# Side-chain replacements in a minibinder for a plant autophagy-related protein

Target, an autophagy-related protein from Pentapetalae (possibly one domain of it): MAKSSFKLEHPLEKRQGEVARIRSKYPDRIPVIIEKSEKSMVPDIDKNKYLVAADSSVGQFVFVIRKRIKLSAEEAIFVFVNNTLPPTAALMSAIYEENKDEDGFLYMTYSGENTFGSLIQP

Starting minibinder, 67 residues: SEEEVDLEIAIAAARRMPRLLRRLAEAIRRGEDDEEEAERALRSILIAAAMIEGVLKGESKNYIILN

A model of the two together, with the target as the first chain:
């Protein structure tokens, strides 16, 4: 259901080439594309492409995302992988190995609402 | 430097191209028995070309690098 504008704009081989280049240059980093959920009202993030240390936790990454979209302390953000909330204590390397795309990127979405955890049926 | 690493990546990719092209030509010559190999070789060529293009365009500037 989630639609990645990055995947729509770039053919697979170009995405694979970008990952191959980035991994050659930064072999210990995880390449992440983060995009806003279509229906979320939270602000757009200023940068969508991240290289994350393999030993970082999901929670550490979410903290960075909160700061970049400039949410106040009382506003919630949810960051999803494959429509699932990953555990905040999970290592980004573990998330990457289980969820990386065929192009080699890890795709994540952020939202102000935990709507992927709800039943959504017509 | 960052530029020197980028150039070395592009040079390495370019230096692999003759071998990748020979792999593709051999797989094409063998026909249906090697259709999957021809597709793999072609994909490797396209990936290498995309790596070179990314370096020439300076695309590594688009990332936030987290510690």
């Amino acid at each position: 259901m989630a639609k990645s504008s990055f995947k729509l704009e770039h053919p697979l081989e170009k995405r694979q080439g970008e990952v191959a280049r980035i991994r050659s240059k930064y072999p210990d980093r995880i390449p992440v594309i983060i995009e806003k959920s279509e229906k979320s009202m939270v602000p757009d993030i200023d940068k969508n492409k991240y290289l994350v240390a393999a030993d970082s936790s999901v929670g550490q990454f979410v903290f960075v995302i909160r700061k970049r979209i400039k949410l106040s302390a009382e506003e919630a953000i949810f960051v999803f992988v494959n429509n699932t909330l990953p555990p905040t204590a999970a290592l980004m390397s573990a998330i990457y190995e289980e969820n990386k795309d065929e192009d080699g990127f890890l795709y994540m979405t952020y939202s102000g609402e935990n709507t992927f955890g709800s039943l959504i049926q017509p | 430097s960052e530029e020197e690493v980028d150039l070395e990546i592009a040079i390495a990719a370019a230096r692999r191209m003759p071998r990748l092209l020979r792999r593709l030509a051999e797989a094409i010559r063998r026909g249906e028995d090697d259709e999957e190999e021809a597709e793999r070789a072609l994909r490797s060529i396209l990936i290498a070309a995309a790596m070179i293009e990314g370096v020439l365009k300076g695309e590594s500037k688009n990332y936030i690098i987290l510690n």

The site includes a target helix spanning E13 to K25 and a target strand from K49 to A53, with target F61, V64 and R68 on a neighboring helix. The binder meets it with two helices, a loop and a short strand.

All structures and outcomes here are computed, not measured: effects on binding are predicted by evaluating modelled interfaces. Each mutant is made from the running best, initially the starting design, and compared with it. Replacements carry forward only where stated.

## D6N

Problem: What happens when an aspartate in the binder's first helix becomes an amide?

Solution: D6N ranks lower. The salt bridge from binder D6 to target K25 becomes a hydrogen bond. Since the shape hardly changes, the lost charge is the likely cause.

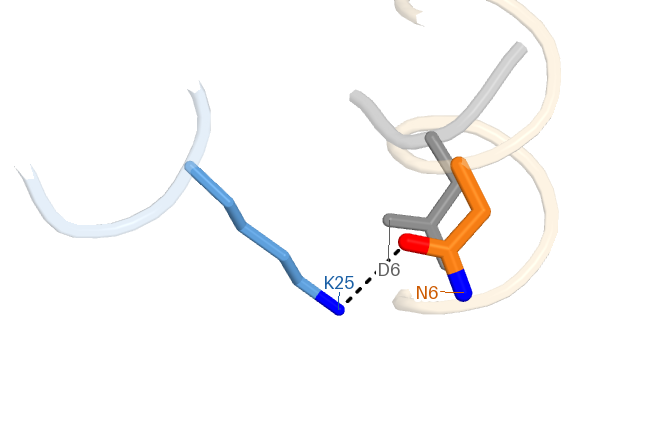
D6N beside target K25, with the old side chain gray, the new one orange and the target blue. The close-ups each come from a single predicted structure, whose polar contacts are dashed; some don't hold up in repeat predictions, and the text doesn't count them.

## I9N/M51T

Problem: How does the binder fare with a small polar residue in each helix?

Solution: I9N/M51T is disfavored by the calculation. Binder I9 rests against target S24 and K25, whereas N9 only grazes target R21 and S24. Binder M51 covers target G17, A20 and R21, and threonine reaches only the last. Reduced packing is a plausible cause, though neither replacement is isolated.

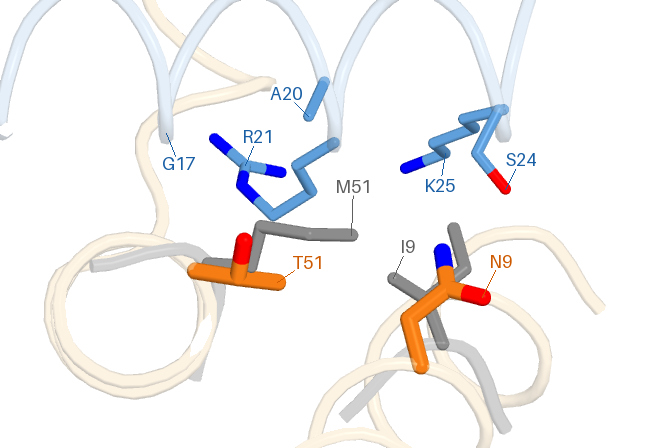
I9N/M51T with target G17, A20, R21, S24 and K25.

## I64L

Problem: Does moving a side-chain branch in the binder's strand matter?

Solution: I64L ranks about the same. Leucine loses contact with target K47 but keeps the packing against target Y50 and R68 and the backbone hydrogen bonds to target K49 and L51. Either isomer seems to support the strand pairing.

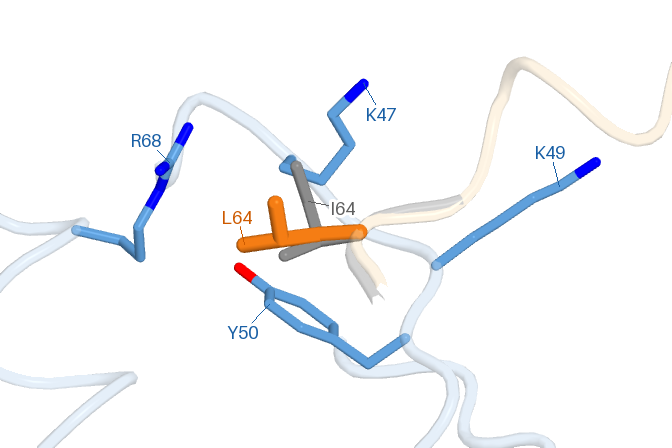
I64L with target K47, K49, Y50 and R68.

## Y63Q

Problem: What follows when glutamine replaces the tyrosine in the binder's loop?

Solution: Y63Q is predicted to bind far more weakly. Binder Y63 nestles among target E18, I22, K49, Y50, L51 and F105 and hydrogen-bonds to that glutamate. The mutant cannot be placed reliably. Glutamine can form hydrogen bonds, but presumably cannot fill this largely hydrophobic pocket as a ring does.

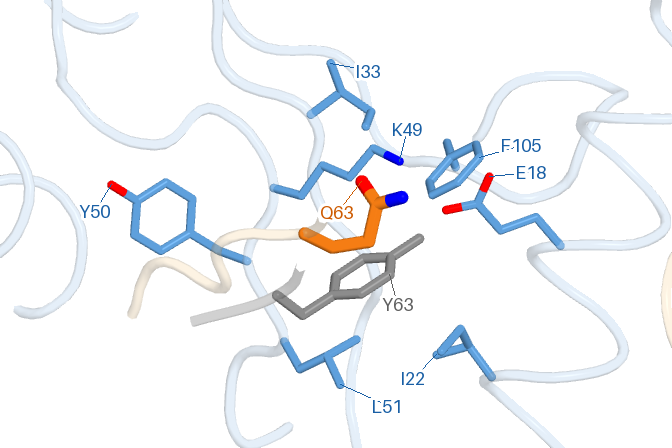
Y63Q laid onto the earlier design's pose, with target E18, I22, I33, K49, Y50, L51 and F105.

## M51W

Problem: How does tryptophan compare with methionine in the binder's second helix?

Solution: M51W comes out far behind in the prediction. The flexible methionine lies across target G17, A20 and R21, while the mutant's position is uncertain. A rigid indole may be too bulky this close to the target helix.

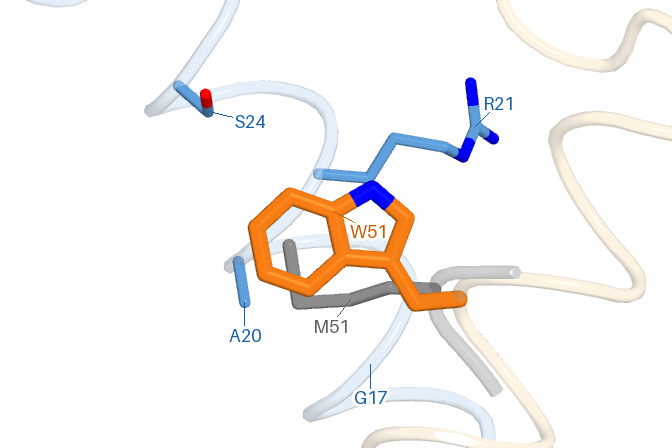
M51W with target G17, A20, R21 and S24.

## L66I

Problem: What does exchanging leucine for isoleucine do in the binder's strand?

Solution: L66I is computed to be roughly neutral. Both side chains touch target Y50, V52, F61 and V64, and the backbone bond to target L51 persists. Binder N67 gains a hydrogen bond to target R29, without evident benefit.

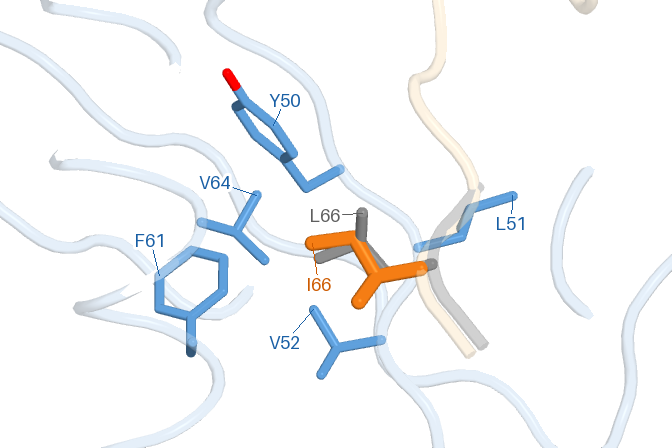
L66I with target Y50, L51, V52, F61 and V64.

## I9E

Problem: How does an acid fare at position 9 of the binder's first helix?

Solution: I9E is computed to be unfavorable. Packing against target S24 and K25 gives way to a hydrogen bond with the serine, and binder V5 loses contact with target K25. No salt bridge forms with the glutamate, and its hydrogen bond apparently cannot repay the lost packing.

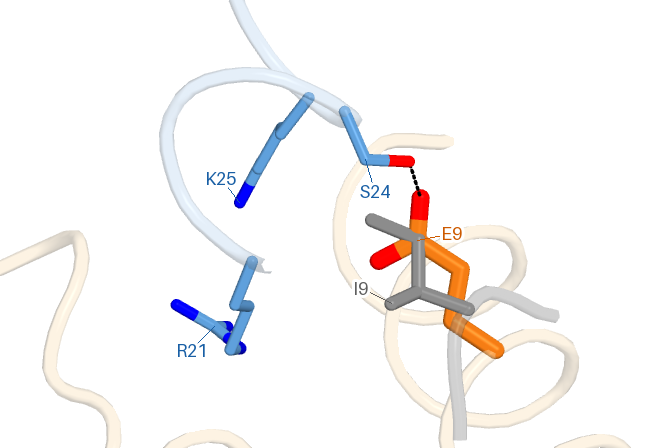
I9E with target R21, S24 and K25.

## V55L/Y63P

Problem: What results from leucine in the binder's second helix together with proline in its loop?

Solution: V55L/Y63P ranks far lower. Binder V55 ordinarily touches target R21 and binder Y63 fills its pocket, but the mutant has no dependable bound model. Proline removes the aromatic ring and constrains the backbone. The Y63Q result makes it the likelier culprit, although V55L may contribute.

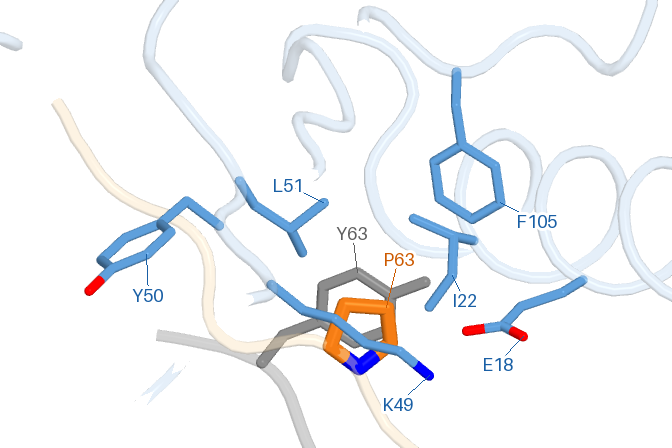
Y63P laid onto the earlier design's pose, with target E18, I22, K49, Y50, L51 and F105.

## N67A

Problem: What is the effect of trimming the binder's last residue to alanine?

Solution: N67A comes out about level in the prediction. Both residues merely brush target R29, A53 and S56, suggesting that this side chain contributes little.

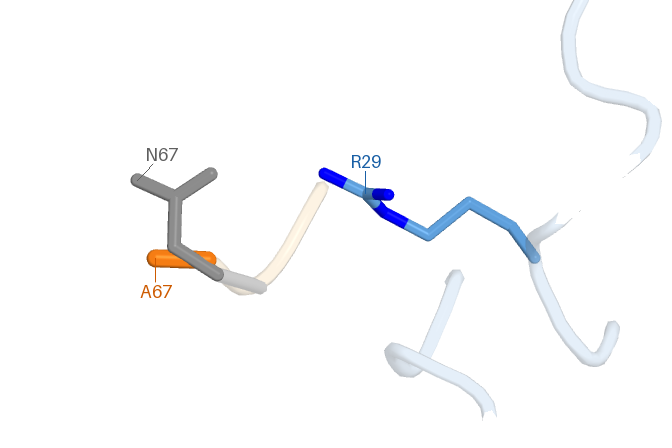
N67A with target R29.

## E2I/M51N

Problem: What if the binder's first helix loses a charge while its second gains an amide?

Solution: E2I/M51N is predicted to bind more weakly. It removes binder E2, which forms a salt bridge with target K25 and a hydrogen bond with target Y26, and the methionine covering target G17, A20 and R21. Either loss could matter, and the new arrangement is too uncertain to interpret.

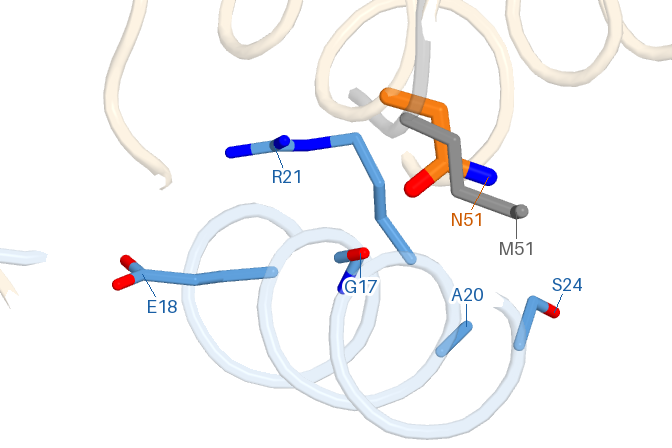
M51N with target G17, E18, A20, R21 and S24.

## N62E

Problem: How does an acid fare at position 62 of the binder's loop?

Solution: N62E is favored by the calculation and becomes the running best. Asparagine scarcely reaches target K49, while the longer glutamate forms a salt bridge with it. Binder E59 also gains packing against target E18. These gains seem to outweigh placing the new negative charge near target E18.

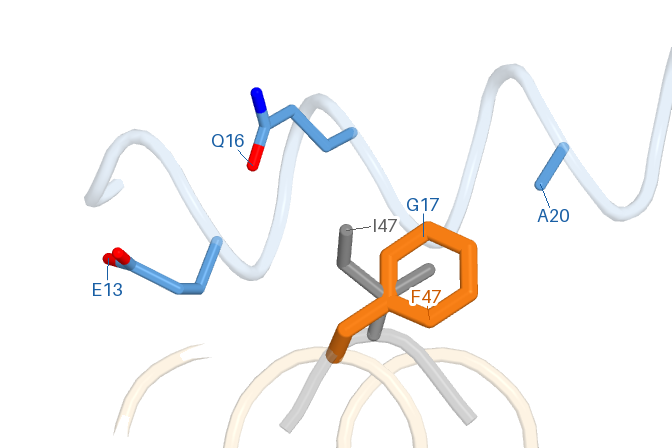
N62E with target K49.

Correction of order: the I47F mutant below is made from the starting design and precedes N62E.

## I47F

Problem: What does an aromatic ring do at position 47 of the binder's second helix?

Solution: I47F is strongly disfavored by the calculation relative to the starting design. Binder I47 leans on target Q16, and the mutant yields no trustworthy placement. The ring may fit poorly between the helices.

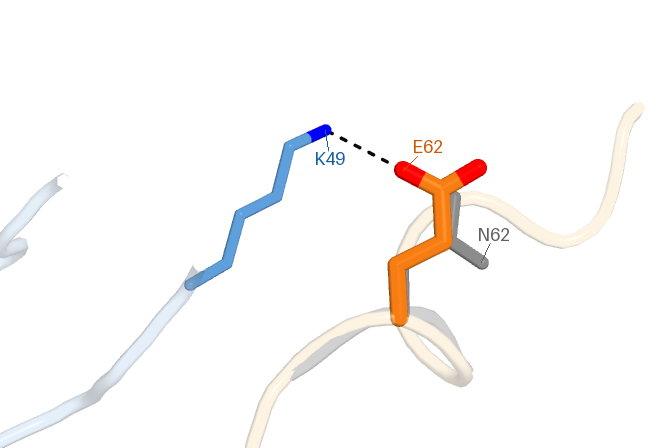
I47F with target E13, Q16, G17 and A20.

## I9M/E59W

Problem: With N62E in place, what comes of methionine in the binder's first helix and tryptophan in its loop?

Solution: I9M/E59W is computed to be highly unfavorable. Binder M9 keeps target R21 and K25 but loses target S24. Binder W59 lies against target K14 and E18, giving up the salt bridge to target R21. Packing also disappears between binder D6 and target K25, and between binder M51 and target A20. The interface seems to shift, and either replacement could be responsible.

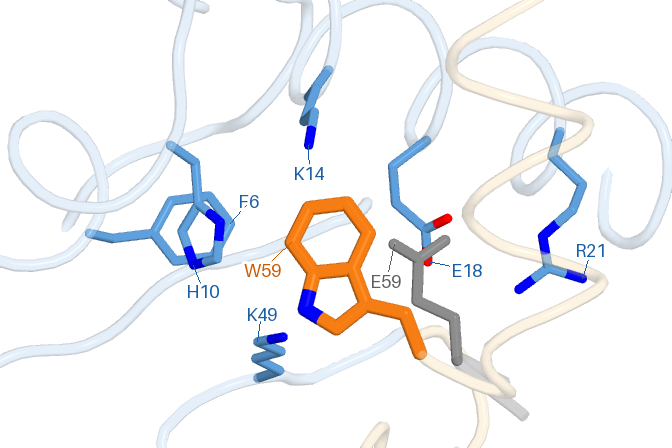
E59W with target F6, H10, K14, E18, R21 and K49.

## E59L

Problem: What does leucine alone do at that binder loop position?

Solution: E59L leaves the ranking essentially unchanged. Glutamate pairs with target R21 but sits near the like charge of target E18, while leucine hardly meets either. Losing an attraction and a repulsion together may cancel out.

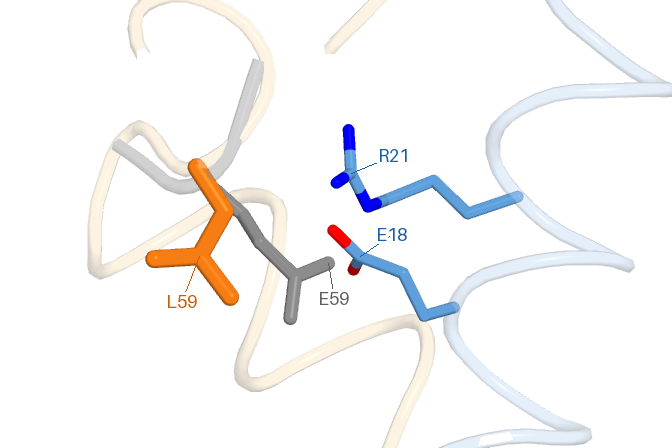
E59L with target E18 and R21.

## I28L/S60D

Problem: How does leucine in the binder's first helix combine with aspartate in its loop?

Solution: I28L/S60D comes out ahead in the prediction, and both replacements join N62E in the running best. Binder S60 hydrogen-bonds to target R21, whereas D60 forms salt bridges with target R21 and K25 and a hydrogen bond with target Y26. Binder position 28 makes no lasting target contact either way. Charge pairing is the likelier explanation, but no mutant separates the two replacements.

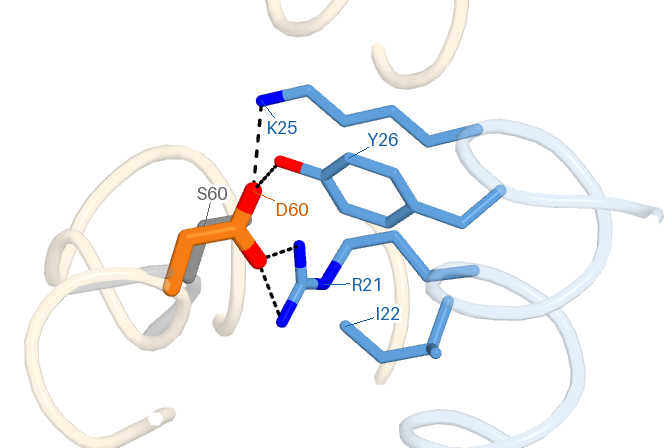
S60D with target R21, I22, K25 and Y26.

## K61M

Problem: What happens when a lysine in the binder's loop becomes methionine?

Solution: K61M ranks much lower. Binder K61 makes a backbone hydrogen bond to target K47. Methionine instead settles against target F6, H10, E18 and K49. Meanwhile, binder E59 loses its salt bridge to target R21, and binder D6 and I47 lose packing against target K25 and E13, respectively. The new contacts may pull the binder out of position.

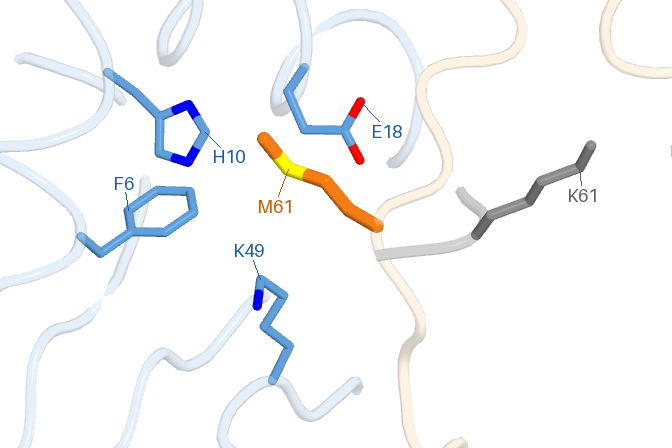
K61M with target F6, H10, E18 and K49, the old binder laid onto the new pose.

## V5D

Problem: How does aspartate compare with valine in the binder's first helix?

Solution: V5D is predicted to bind much more weakly. Valine presses against target K25, which aspartate only skims, although binder I9 gains contact with target R21. Binder E2, D6 and D60 already pair with that lysine, so another acid may crowd like charges while sacrificing nonpolar contact.

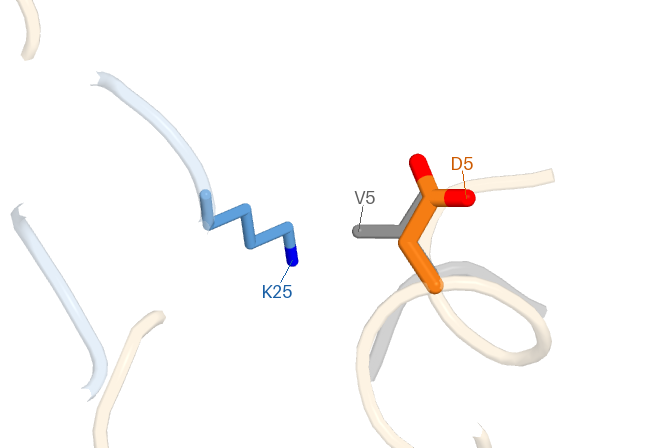
V5D with target K25.

## I9K

Problem: What does a positive charge do at binder position 9?

Solution: I9K falls far behind in the prediction. Lysine trades packing against target S24 and K25 for a hydrogen bond to the serine. Binder V5 and V55 lose target K25 and R21, respectively, though binder D60 gains packing against target K25. With both charges disfavored here, nonpolar contact seems important, and nearby basic target residues may also repel lysine.

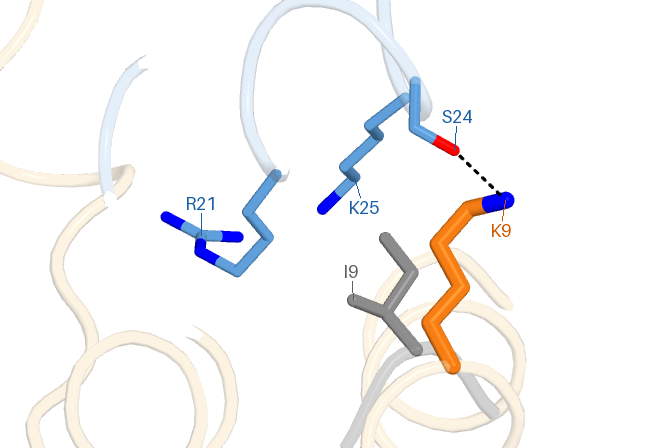
I9K with target R21, S24 and K25.

## R43K

Problem: Does exchanging one basic residue for another in the binder's second helix matter?

Solution: R43K is predicted to bind more tightly and enters the running best. Both side chains rest against target E13, so the contacts do not explain the gain.

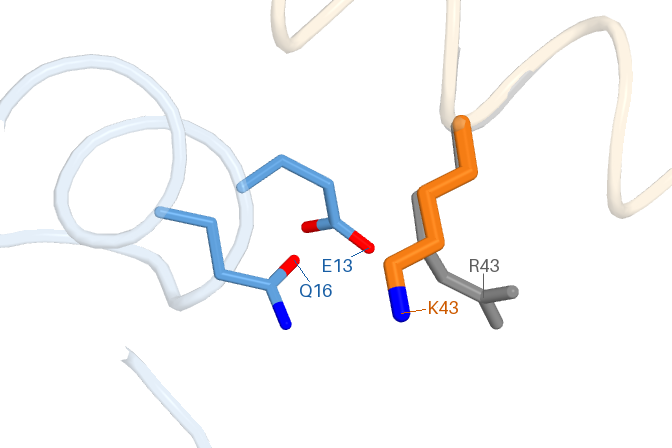
R43K with target E13 and Q16.

## I28L/R43K/S60D/N62E

The overall best design carries these four replacements and ranks far higher than the start, with a confidently predicted interface.

Final sequence: SEEEVDLEIAIAAARRMPRLLRRLAEALRRGEDDEEEAERALKSILIAAAMIEGVLKGEDKEYIILN

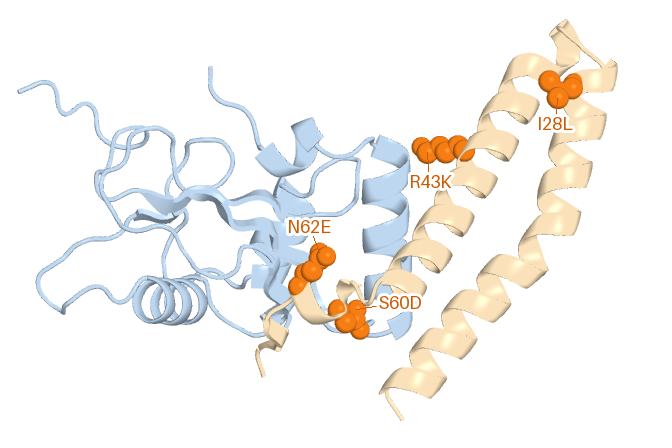
The final complex, target pale blue and binder pale orange, with I28L, R43K, S60D and N62E as orange spheres.

## What this target wants

The predictions favor tyrosine at binder position 63, followed by a hydrophobic strand paired with the backbone of target K49 and L51. Leucine and isoleucine serve about equally at binder positions 64 and 66.

Along the target helix, they favor keeping binder V5, I9, I47 and M51 nonpolar and moderate in size. Around these, they favor acids that reach target R21, K25 and K49: binder D6, E62 and probably D60. Lysine is preferred to arginine at binder position 43.

The changes to avoid in the binder are removing the ring at 63, adding aromatic bulk at 47 or 51, placing a charge at 9 or an acid at 5, and replacing K61 with methionine. A new contact may be worth little if it costs established ones elsewhere.